Target, ribonuclease P protein component 1 from Halobacteriales: MTMALTPETLTRHELVGLDVRVVAASNPEVIDLDGRVVSETTRTLGIEHDGRVSHVPKDCATFEWTLPSGEVVETAGETLIARPARRTEQKGDSKWE

Starting antibody Fv: VH: EVQLLESGGGLVQPGGSLRLSCAASGFTLSSRVMSWVRQAPGKGLEWVSAIAGRGGYTYYADSVKGRFTISRDNSKNTLYLQMNSLRAEDTAVYYCVKERVTIDGGKVHLKHSWGRGTTVTVSS VL: QSVLTQPPSVSEAPGQRVTIACSGSSSNIDDLLVSWYQQLPGKAPTLLIYYNNKRPSGVSDRFSGSKSGTSASLAISGLQSEDEADYYCAAQPEDTIIPVFGGGTKVTVL

Co-folded model of the target and the binder:
């Protein structure tokens, strides 16, 4: 089921459970927010930090991911919008793929 | 412009200690992957240590484990290598190396930046 | 003890193509990510190839990498005098950031 989590697979991988930091954003209040992803929608990441969850829009932010391998990867958040394969493959059919 | 400037090398007796520094400019050290790679005189490259991630996960070559400690000070934007119980075989030029991995346009881009190195000589 | 074996030296005339092999003596290199580094005389190394065959921005397309089975290869086409340097392969599993370096190959331009 789960492909290996590498820089090459990150944008197609499930993001829930990963360590993340917001390195740039149009909303300055979320810059340097770091924590763990606890929820994901098409357009947002729910990031848990200090016992709270902040919902950060993907399309206005740049994220830094720390992978289990130790690799650290920067992604423009718009590359994470509409992750159709992994997000929509919860055993449901999609006629849009 | 990304720059890495190593310092702290020198001549030291076996059993001694040195702390190497790598001052970074042009980027924030933060949680990025940073490494030390060494090269003994006339020899090839040997990976020594790395630090990565917000939590500062550390990695060491077996040859230095227990004797060397990698660390960083984000307020000074500086990477360190504390070297204890030095041996003659630790004699080398030590390079500070930055790795940056980005995803842009759906493609992975990887870059390294290397400092110019600092020389450690362990000799009686 | 090096897991990766490279020829100690190769040489060729200007304008020609030179190939440097990198092989694992006891492991299948096919499962590893291979990178290549250039070290000009008196200089720090620089990255030429990552992920087997990809070039960082700014690296000439005269440099190409490939990997097959138990061996990886760096090719330098249109050999120029400024290509005279030491070249190192390195390999790592996908699940770690820790590389192992080959012993290096000196390229001489005749």
């Amino acid at each position: 089921m789960t492909m290996a989590l590498t820089p090459e697979t990150l944008t197609r991988h499930e993001l829930v459970g990963l360590d993340v930091r917001v390195v740039a954003a149009s909303n300055p209040e979320v810059i340097d927010l770091d924590g763990r992803v606890v929820s994901e929608t098409t357009r947002t990441l729910g990031i848990e930090h200090d016992g709270r969850v902040s919902h950060v829009p993907k399309d206005c932010a740049t994220f830094e991911w720390t992978l289990p391998s130790g690799e650290v990867v920067e992604t423009a958040g718009e590359t994470l919008i509409a992750r159709p394969a992994r997000r929509t493959e919860q055993k449901g059919d999609s006629k849009w793929e | 412009e990304v720059q890495l400037l190593e310092s702290g090398g020198g001549l030291v007796q076996p059993g001694g200690s040195l702390r190497l520094s790598c001052a970074a400019s042009g980027f924030t050290l933060s949680s990025r992957v940073m490494s030390w790679v060494r090269q003994a005189p006339g020899k090839g490259l040997e990976w020594v240590s790395a630090i990565a991630g917000r939590g500062g996960y550390t990695y060491y070559a077996d040859s230095v484990k227990g004797r060397f400690t990698i660390s960083r000070d984000n307020s000074k934007n500086t990477l360190y290598l504390q070297m204890n119980s030095l041996r003659a075989e630790d004699t080398a030029v030590y390079y500070c190396v930055k790795e940056r991995v980005t995803i842009d346009g759906g493609k992975v881009h990887l870059k390294h930046s290397w400092g110019r190195g600092t020389t450690v000589t362990v000799s009686s | 003890q090096s897991v990766l074996t490279q020829p100690p030296s190769v040489s060729e005339a200007p304008g020609q193509r030179v190939t440097i092999a990198c092989s694992g003596s006891s492991s299948n290199i096919d499962d590893l990510l291979v990178s290549w580094y250039q070290q000009l005389p008196g200089k720090a190394p620089t990255l030429l190839i990552y992920y087997n065959n990809k070039r960082p921005s700014g690296v000439s397309d005269r440099f190409s990498g490939s990997k097959s089975g138990t061996s990886a290869s760096l090719a330098i086409s249109g050999l120029q005098s400024e290509d005279e340097a030491d070249y190192y392969c390195a390999a790592q599993p996908e699940d770690t950031i820790i590389p192992v370096f080959g012993g290096g190959t000196k390229v001489t331009v005749l």

The site combined an N-terminal helix, carrying Pro7, Glu8, Leu10 and Thr11, with strands rich in acidic residues, including Asp34, Glu64, Glu71 and Glu74. CDR-H3 paired its backbone with Glu74 and rested against the helix, with other loops on either side. Antibody residues carry H: or L: for the heavy or light chain, numbered sequentially along each, and target residues have no prefix. Nothing was measured in a laboratory: every structure and outcome came from computational prediction.

## Candidate 1

The first candidate was H:S30R + H:V108I. H:Ser30 had grazed Arg21, and H:Val108 had packed against Pro7 and Glu8. It ranked far lower than the starting sequence. H:Arg30 formed a salt bridge with Asp32 but pressed against the positive Arg21. H:Ile108 kept the helix contacts, while H:Val101 lost Pro7. Repulsion or a disturbed fit at the helix could have been responsible.

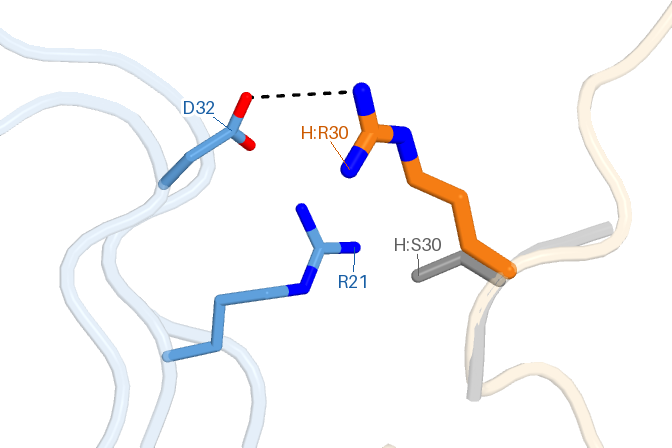
H:S30R beside Arg21 and Asp32, with the old side chain gray, the new one orange and target residues blue. In every panel, a dashed line is a polar contact in that particular model; the text goes by what most predictions agree on, which may be fewer bonds.

## Candidate 2

L:Y51E + L:E94Q replaced a tyrosine lying against Glu8 and a glutamate lying against Thr6. Predicted binding was much weaker. The complex could not be placed reliably, so the new contacts were unknown, although a carboxylate near Glu8 would be expected to repel it.

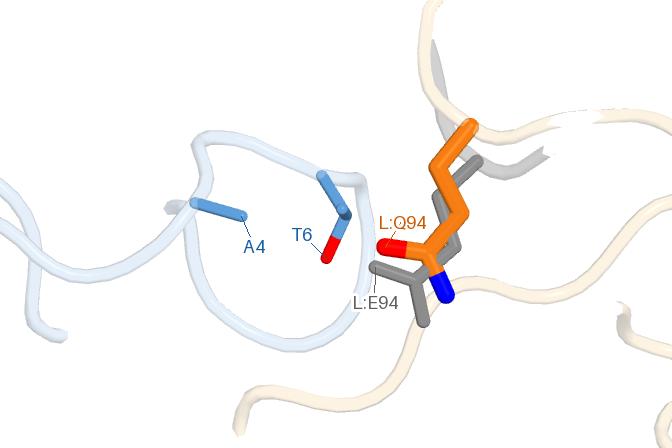
L:E94Q near Ala4 and Thr6, with the variant overlaid on the earlier pose.

## Candidate 3

In CDR-H2, H:G55R + H:Y57I changed a glycine with no stable contact and a tyrosine that packed on Thr66. The pair ranked higher and became the parent sequence, the basis for further replacements. H:Arg55 reached Asp19, whereas H:Ile57 made no lasting contact. The new salt bridge plausibly outweighed the lost packing, though neither replacement was tested alone.

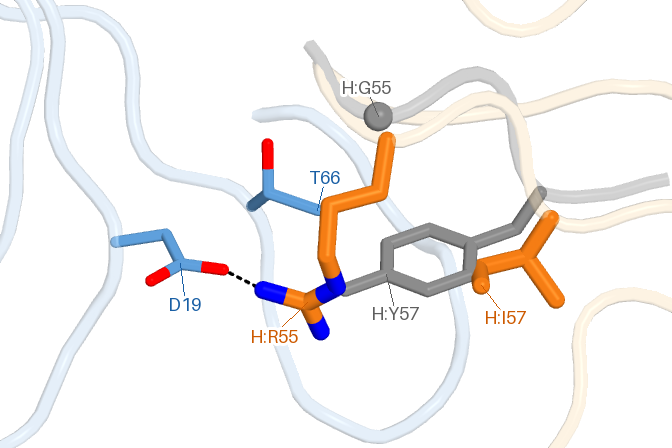
H:G55R and H:Y57I with Asp19 and Thr66.

## Candidate 4

Next came H:R54N + H:R100K + L:I97V. H:Arg54 had formed a salt bridge with Asp34, H:Arg100 had done so with Glu74, and L:Ile97 had packed on Gly70 and Glu71. The combination was predicted to impair binding. L:Val97 preserved its contacts, but H:Asn54 merely packed on Asp34 and H:Lys100 only brushed Glu74. Losing the salt bridges was the likely cost, and retaining a positive charge at H:100 had not preserved the pairing.

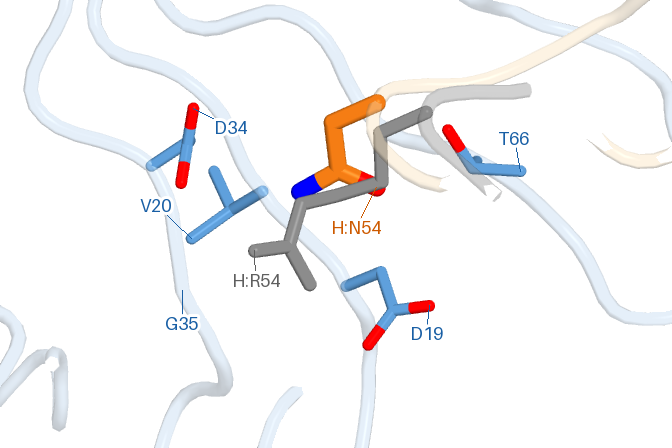
H:R54N among Asp19, Asp34 and Thr66.

## Candidate 5

H:E99K + H:V101I + L:E94P altered both CDR3 loops. H:Glu99 had sat near the like-charged Glu71, H:Val101 had packed on Pro7 and Val73, and L:Glu94 had touched Thr6. Predicted binding was stronger, and this became the parent sequence.

H:Lys99 turned a repulsion into a salt bridge with Glu71. H:Ile101 kept the backbone hydrogen bond to Glu74 and extended its packing to Glu71, while L:Pro94 skimmed Thr6 and Ser69. Elsewhere, L:Gln92 gained a hydrogen bond to Glu71, and H:Arg54 paired with Asp19. Better complementarity around Glu71 seemed the likeliest explanation.

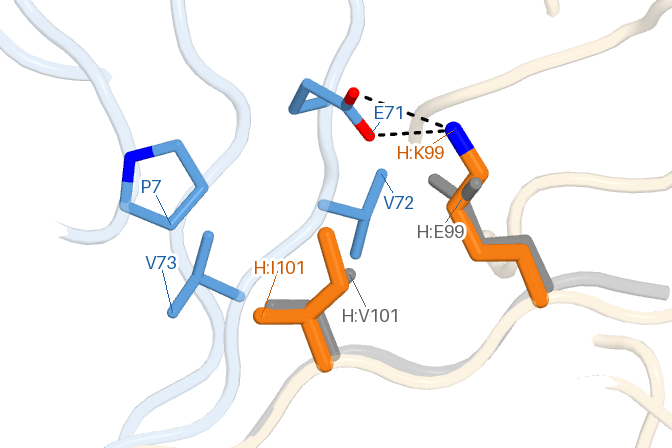
H:V101I and H:E99K with Pro7, Glu71, Val72 and Val73.

## Candidate 6

H:R100H + L:Y51D replaced the arginine paired with Glu74 and the tyrosine now resting on Pro7 and Glu8. The ranking fell sharply. H:His100 scarcely reached Glu74, L:Asp51 had no stable partner, and H:Arg32 also lost its salt bridge to Glu74. Histidine is shorter than arginine and usually neutral, and aspartate offers little packing surface, so both regions probably suffered.

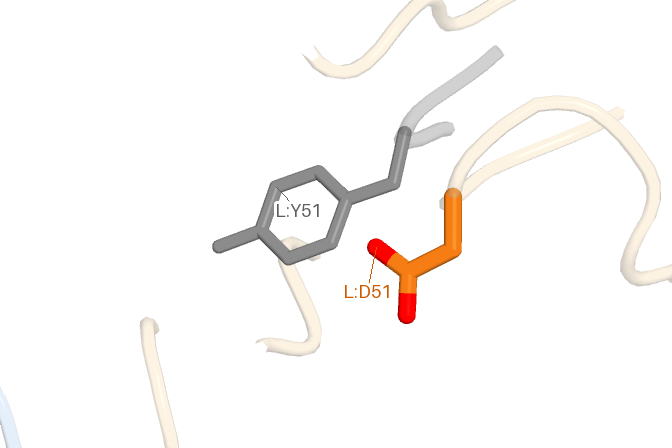
L:Y51D with the old binder overlaid on the new pose and no target residue near enough to draw.

## Candidate 7

H:R54K + H:I101Y + L:Q92G changed the arginine bridging Asp19 and Asp34, the isoleucine against Pro7, Glu71 and Val73, and the glutamine bonded to Glu71. This candidate ranked far below the parent sequence. H:Lys54 held only Asp34, and L:Gly92 had no side chain to offer Glu71. H:Tyr101 retained the isoleucine's contacts, so the lost polar interactions were the more visible suspects.

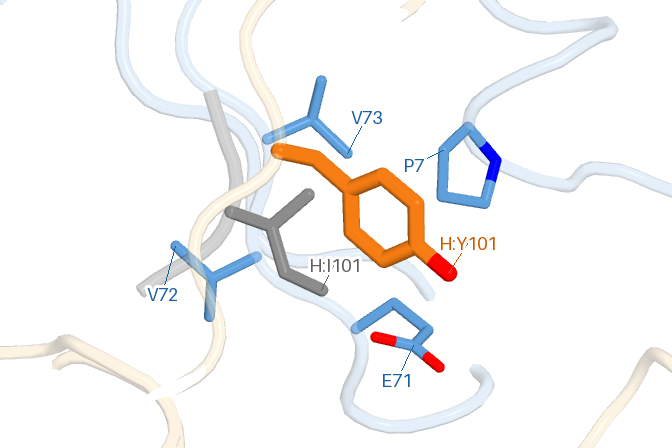
H:I101Y with Pro7, Glu71, Val72 and Val73.

## Candidate 8

H:K99L + L:P94L put leucines in place of the lysine paired with Glu71 and the proline skimming Thr6 and Ser69. Together they were predicted to impair binding severely. H:Leu99 made no stable contact, and L:Leu94 touched the target only lightly. The L:Gln92 hydrogen bond to Glu71 also disappeared, as did one from H:Ser30 to Arg21. Depriving Glu71 of polar partners probably mattered most.

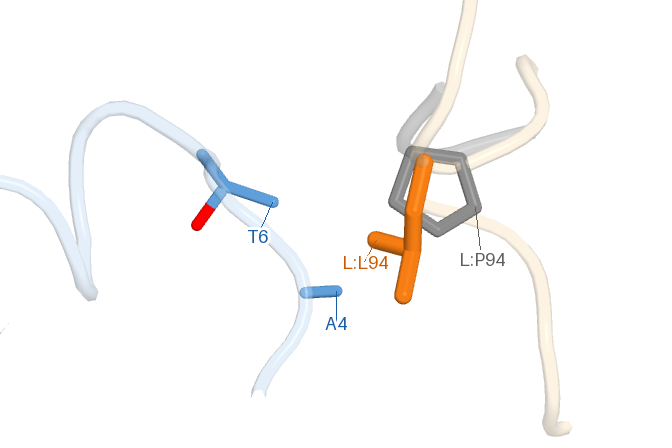
L:P94L near Ala4 and Thr6.

## Candidate 9

In H:L110M + L:P94S + L:I97V, the leucine had no stable contact, the proline lay lightly against Thr6 and Ser69, and the isoleucine packed on Gly70 and Glu71. The result ranked lower. H:Met110 stayed clear of the target, L:Ser94 grazed Ser69 and L:Val97 packed as before. H:Ile101 slipped off Glu71, but these modest shifts gave no clear explanation.

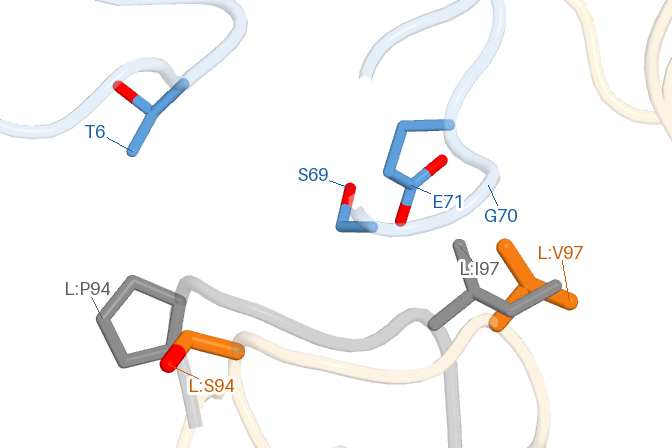
L:I97V and L:P94S with Thr6, Ser69, Gly70 and Glu71.

## Candidate 10

H:S30R + H:Y59H + L:K54R replaced the serine hydrogen-bonded to Arg21, a tyrosine brushing Ser69 and Gly70, and a lysine paired with Glu8. Predicted binding weakened. L:Arg54 kept the salt bridge, and H:His59 still brushed Ser69. H:Arg30 again met Arg21, this time without pairing with Asp32, and H:Arg32 also approached Arg21 while pairing with Glu64. Crowded positive charges were a plausible cause.

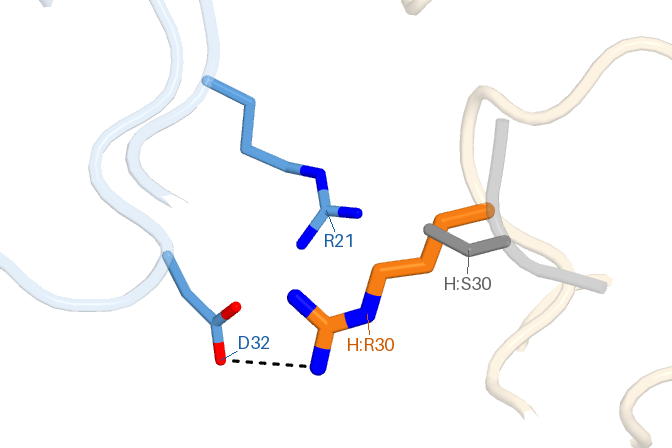
H:S30R beside Arg21 and Asp32.

## Candidate 11

Before H:S31H + H:R100D + H:G106K, the serine was hydrogen-bonded to Glu64, the arginine paired with Glu74 and the glycine grazed Thr79. The candidate ranked below its parent. H:His31 kept the hydrogen bond, but neither H:Asp100 nor H:Lys106 engaged the target. Reversing the charge that had matched Glu74 was the most evident liability.

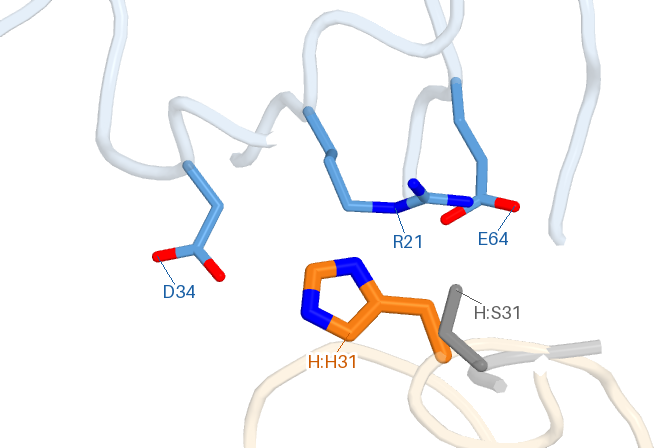
H:S31H with Arg21, Asp34 and Glu64.

## Candidate 12

H:G53A + H:I101L + L:I97L changed a glycine just touching Thr66 and Val72, along with the isoleucines flanking Glu71. Predicted binding dropped steeply. H:Ala53 packed on Val72, but H:Leu101 lost Glu71 and L:Leu97 lost Gly70. The hydrogen bonds from H:Ser30 and H:Ser31 also vanished. The added methyl group or the different branching of leucine may have shifted the loops.

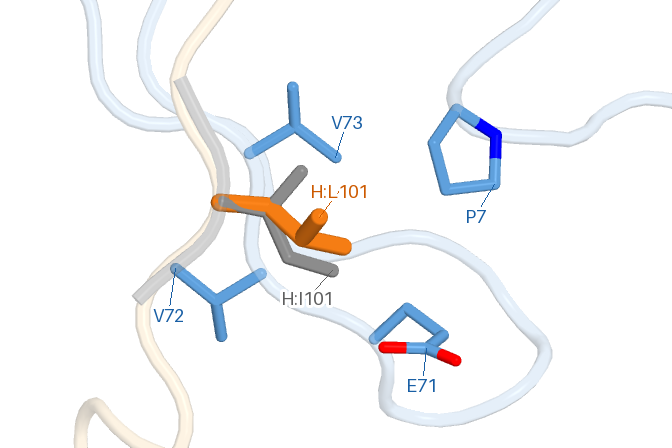
H:I101L with Pro7, Glu71, Val72 and Val73.

## Candidate 13

H:L29V + H:H112K involved positions in CDR-H1 and CDR-H3 that had no stable target contact. The pair was predicted to improve binding and was carried forward as the parent sequence. Neither new residue engaged the target. H:Ser31 took over the Arg21 hydrogen bond from H:Ser30, while the salt bridges from H:Arg32 to Glu74 and from H:Arg54 to Asp19 were lost. The contacts did not explain the gain, which might have reflected loop shape or added positive charge.

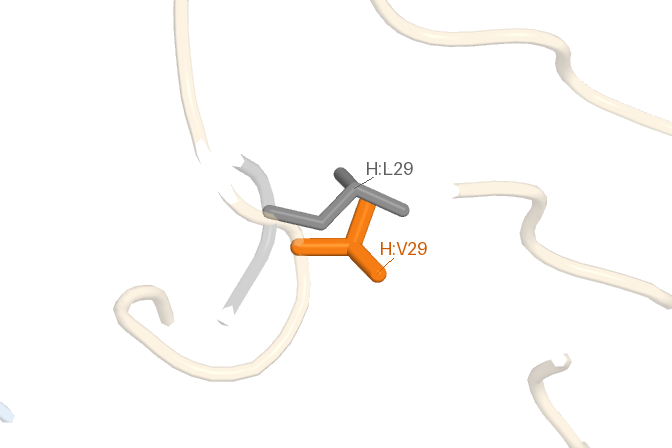
H:L29V, with no target residue near enough to draw.

## Candidate 14

H:I101W + L:Q92K revisited the isoleucine packed on Pro7, Glu71 and Val73 and the glutamine bonded to Glu71. The ranking was essentially unchanged, and the parent sequence was retained. H:Trp101 kept the packing and added a hydrogen bond to Glu71, with which L:Lys92 formed a salt bridge. However, H:Val33 lost Glu71, and L:Lys54 lost its salt bridge to Glu8. Gains and losses may have cancelled.

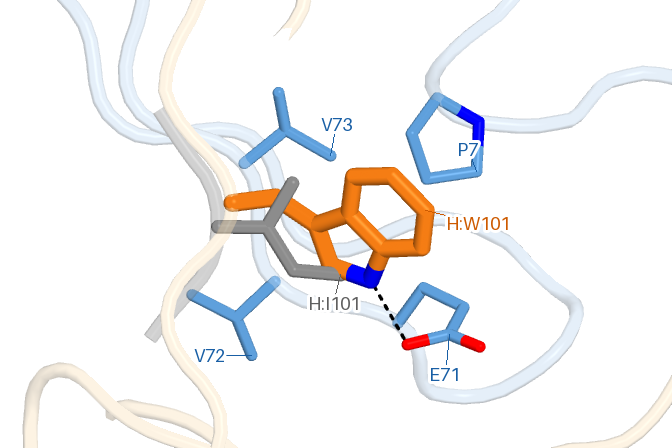
H:I101W with Pro7, Glu71, Val72 and Val73.

## Candidate 15

H:S31Y + H:G53V enlarged the serine bonded to Arg21 and Glu64 and the glycine near Thr66 and Val72. This pair ranked lower. H:Tyr31 packed on Arg21 without the hydrogen bonds, and H:Val53 found no stable contact. The extra bulk apparently did not compensate for the lost polar interactions.

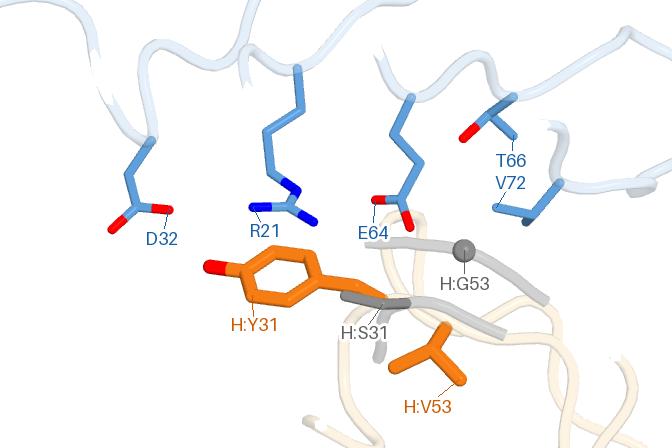
H:S31Y and H:G53V with Arg21, Glu64, Thr66 and Val72.

## Candidate 16

H:S31G + H:G106E + L:Y51E replaced the same serine, the glycine grazing Thr79 and the tyrosine on Pro7 and Glu8. Predicted binding was far weaker. H:Gly31 only skimmed Glu64 and Val72, and neither glutamate found a partner. Despite some new contacts elsewhere, L:Lys54 lost its salt bridge, and backbone hydrogen bonds from H:Ile103 to Ala76 and L:Ile97 to Ser69 disappeared. Removing useful side chains while adding negative charge probably loosened the interface.

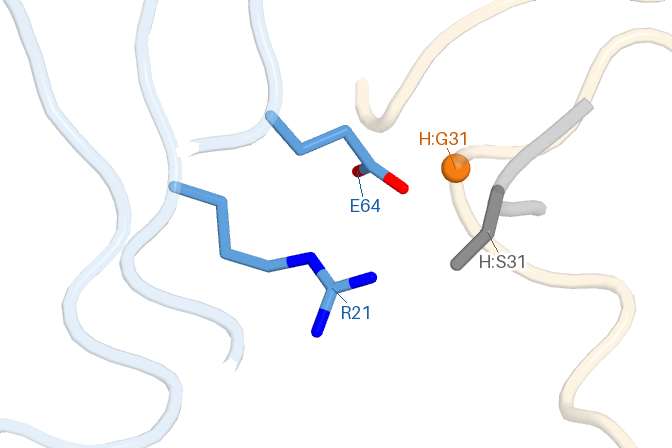
H:S31G with Arg21 and Glu64.

## The resulting design

Candidate 13 was the best overall, ranking far above the start with a confidently predicted interface. It carried H:L29V + H:G55R + H:Y57I + H:E99K + H:V101I + H:H112K + L:E94P.

Final sequence: VH: EVQLLESGGGLVQPGGSLRLSCAASGFTVSSRVMSWVRQAPGKGLEWVSAIAGRRGITYYADSVKGRFTISRDNSKNTLYLQMNSLRAEDTAVYYCVKKRITIDGGKVHLKKSWGRGTTVTVSS VL: QSVLTQPPSVSEAPGQRVTIACSGSSSNIDDLLVSWYQQLPGKAPTLLIYYNNKRPSGVSDRFSGSKSGTSASLAISGLQSEDEADYYCAAQPPDTIIPVFGGGTKVTVL

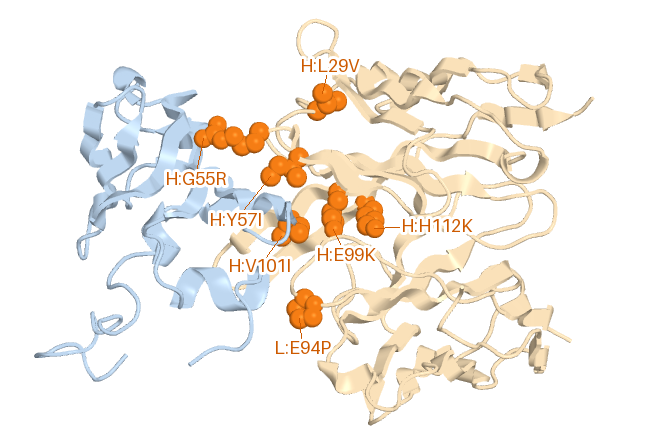
The final complex, with the target pale blue, the binder pale orange and side chains differing from the start as orange spheres.

The predictions favored a hydrophobic center surrounded by positive charges, although replacements were always combined and individual contributions remained inferences. H:Ile101 and H:Ile103 paired their backbones with the strand at Glu74 and, between them, covered Pro7, Leu10, Thr11, Val73 and Thr75. H:Val33, H:Val108 and L:Ile97 extended this packing. Tryptophan at H:101 was tolerated alongside L:Q92K, so size alone did not appear to be the limit there.

Around that center, the favored pairings were H:Arg54 with Asp34, H:Arg55 with Asp19, H:Arg100 with Glu74, L:Lys54 with Glu8, and H:Lys99 and L:Gln92 with Glu71. A small hydrogen-bonding serine suited H:31, between Arg21 and Glu64, and tyrosine suited L:51, against the helix.

The predictions argued against acidic residues at H:99, H:100 or L:51, and against exchanging the arginines at H:54 and H:100, even for lysine. Candidates that enlarged H:Gly53 or substituted L:Ile97 also ranked lower. Positive charge was favored where it met a carboxylate, but not at H:30, where it faced Arg21.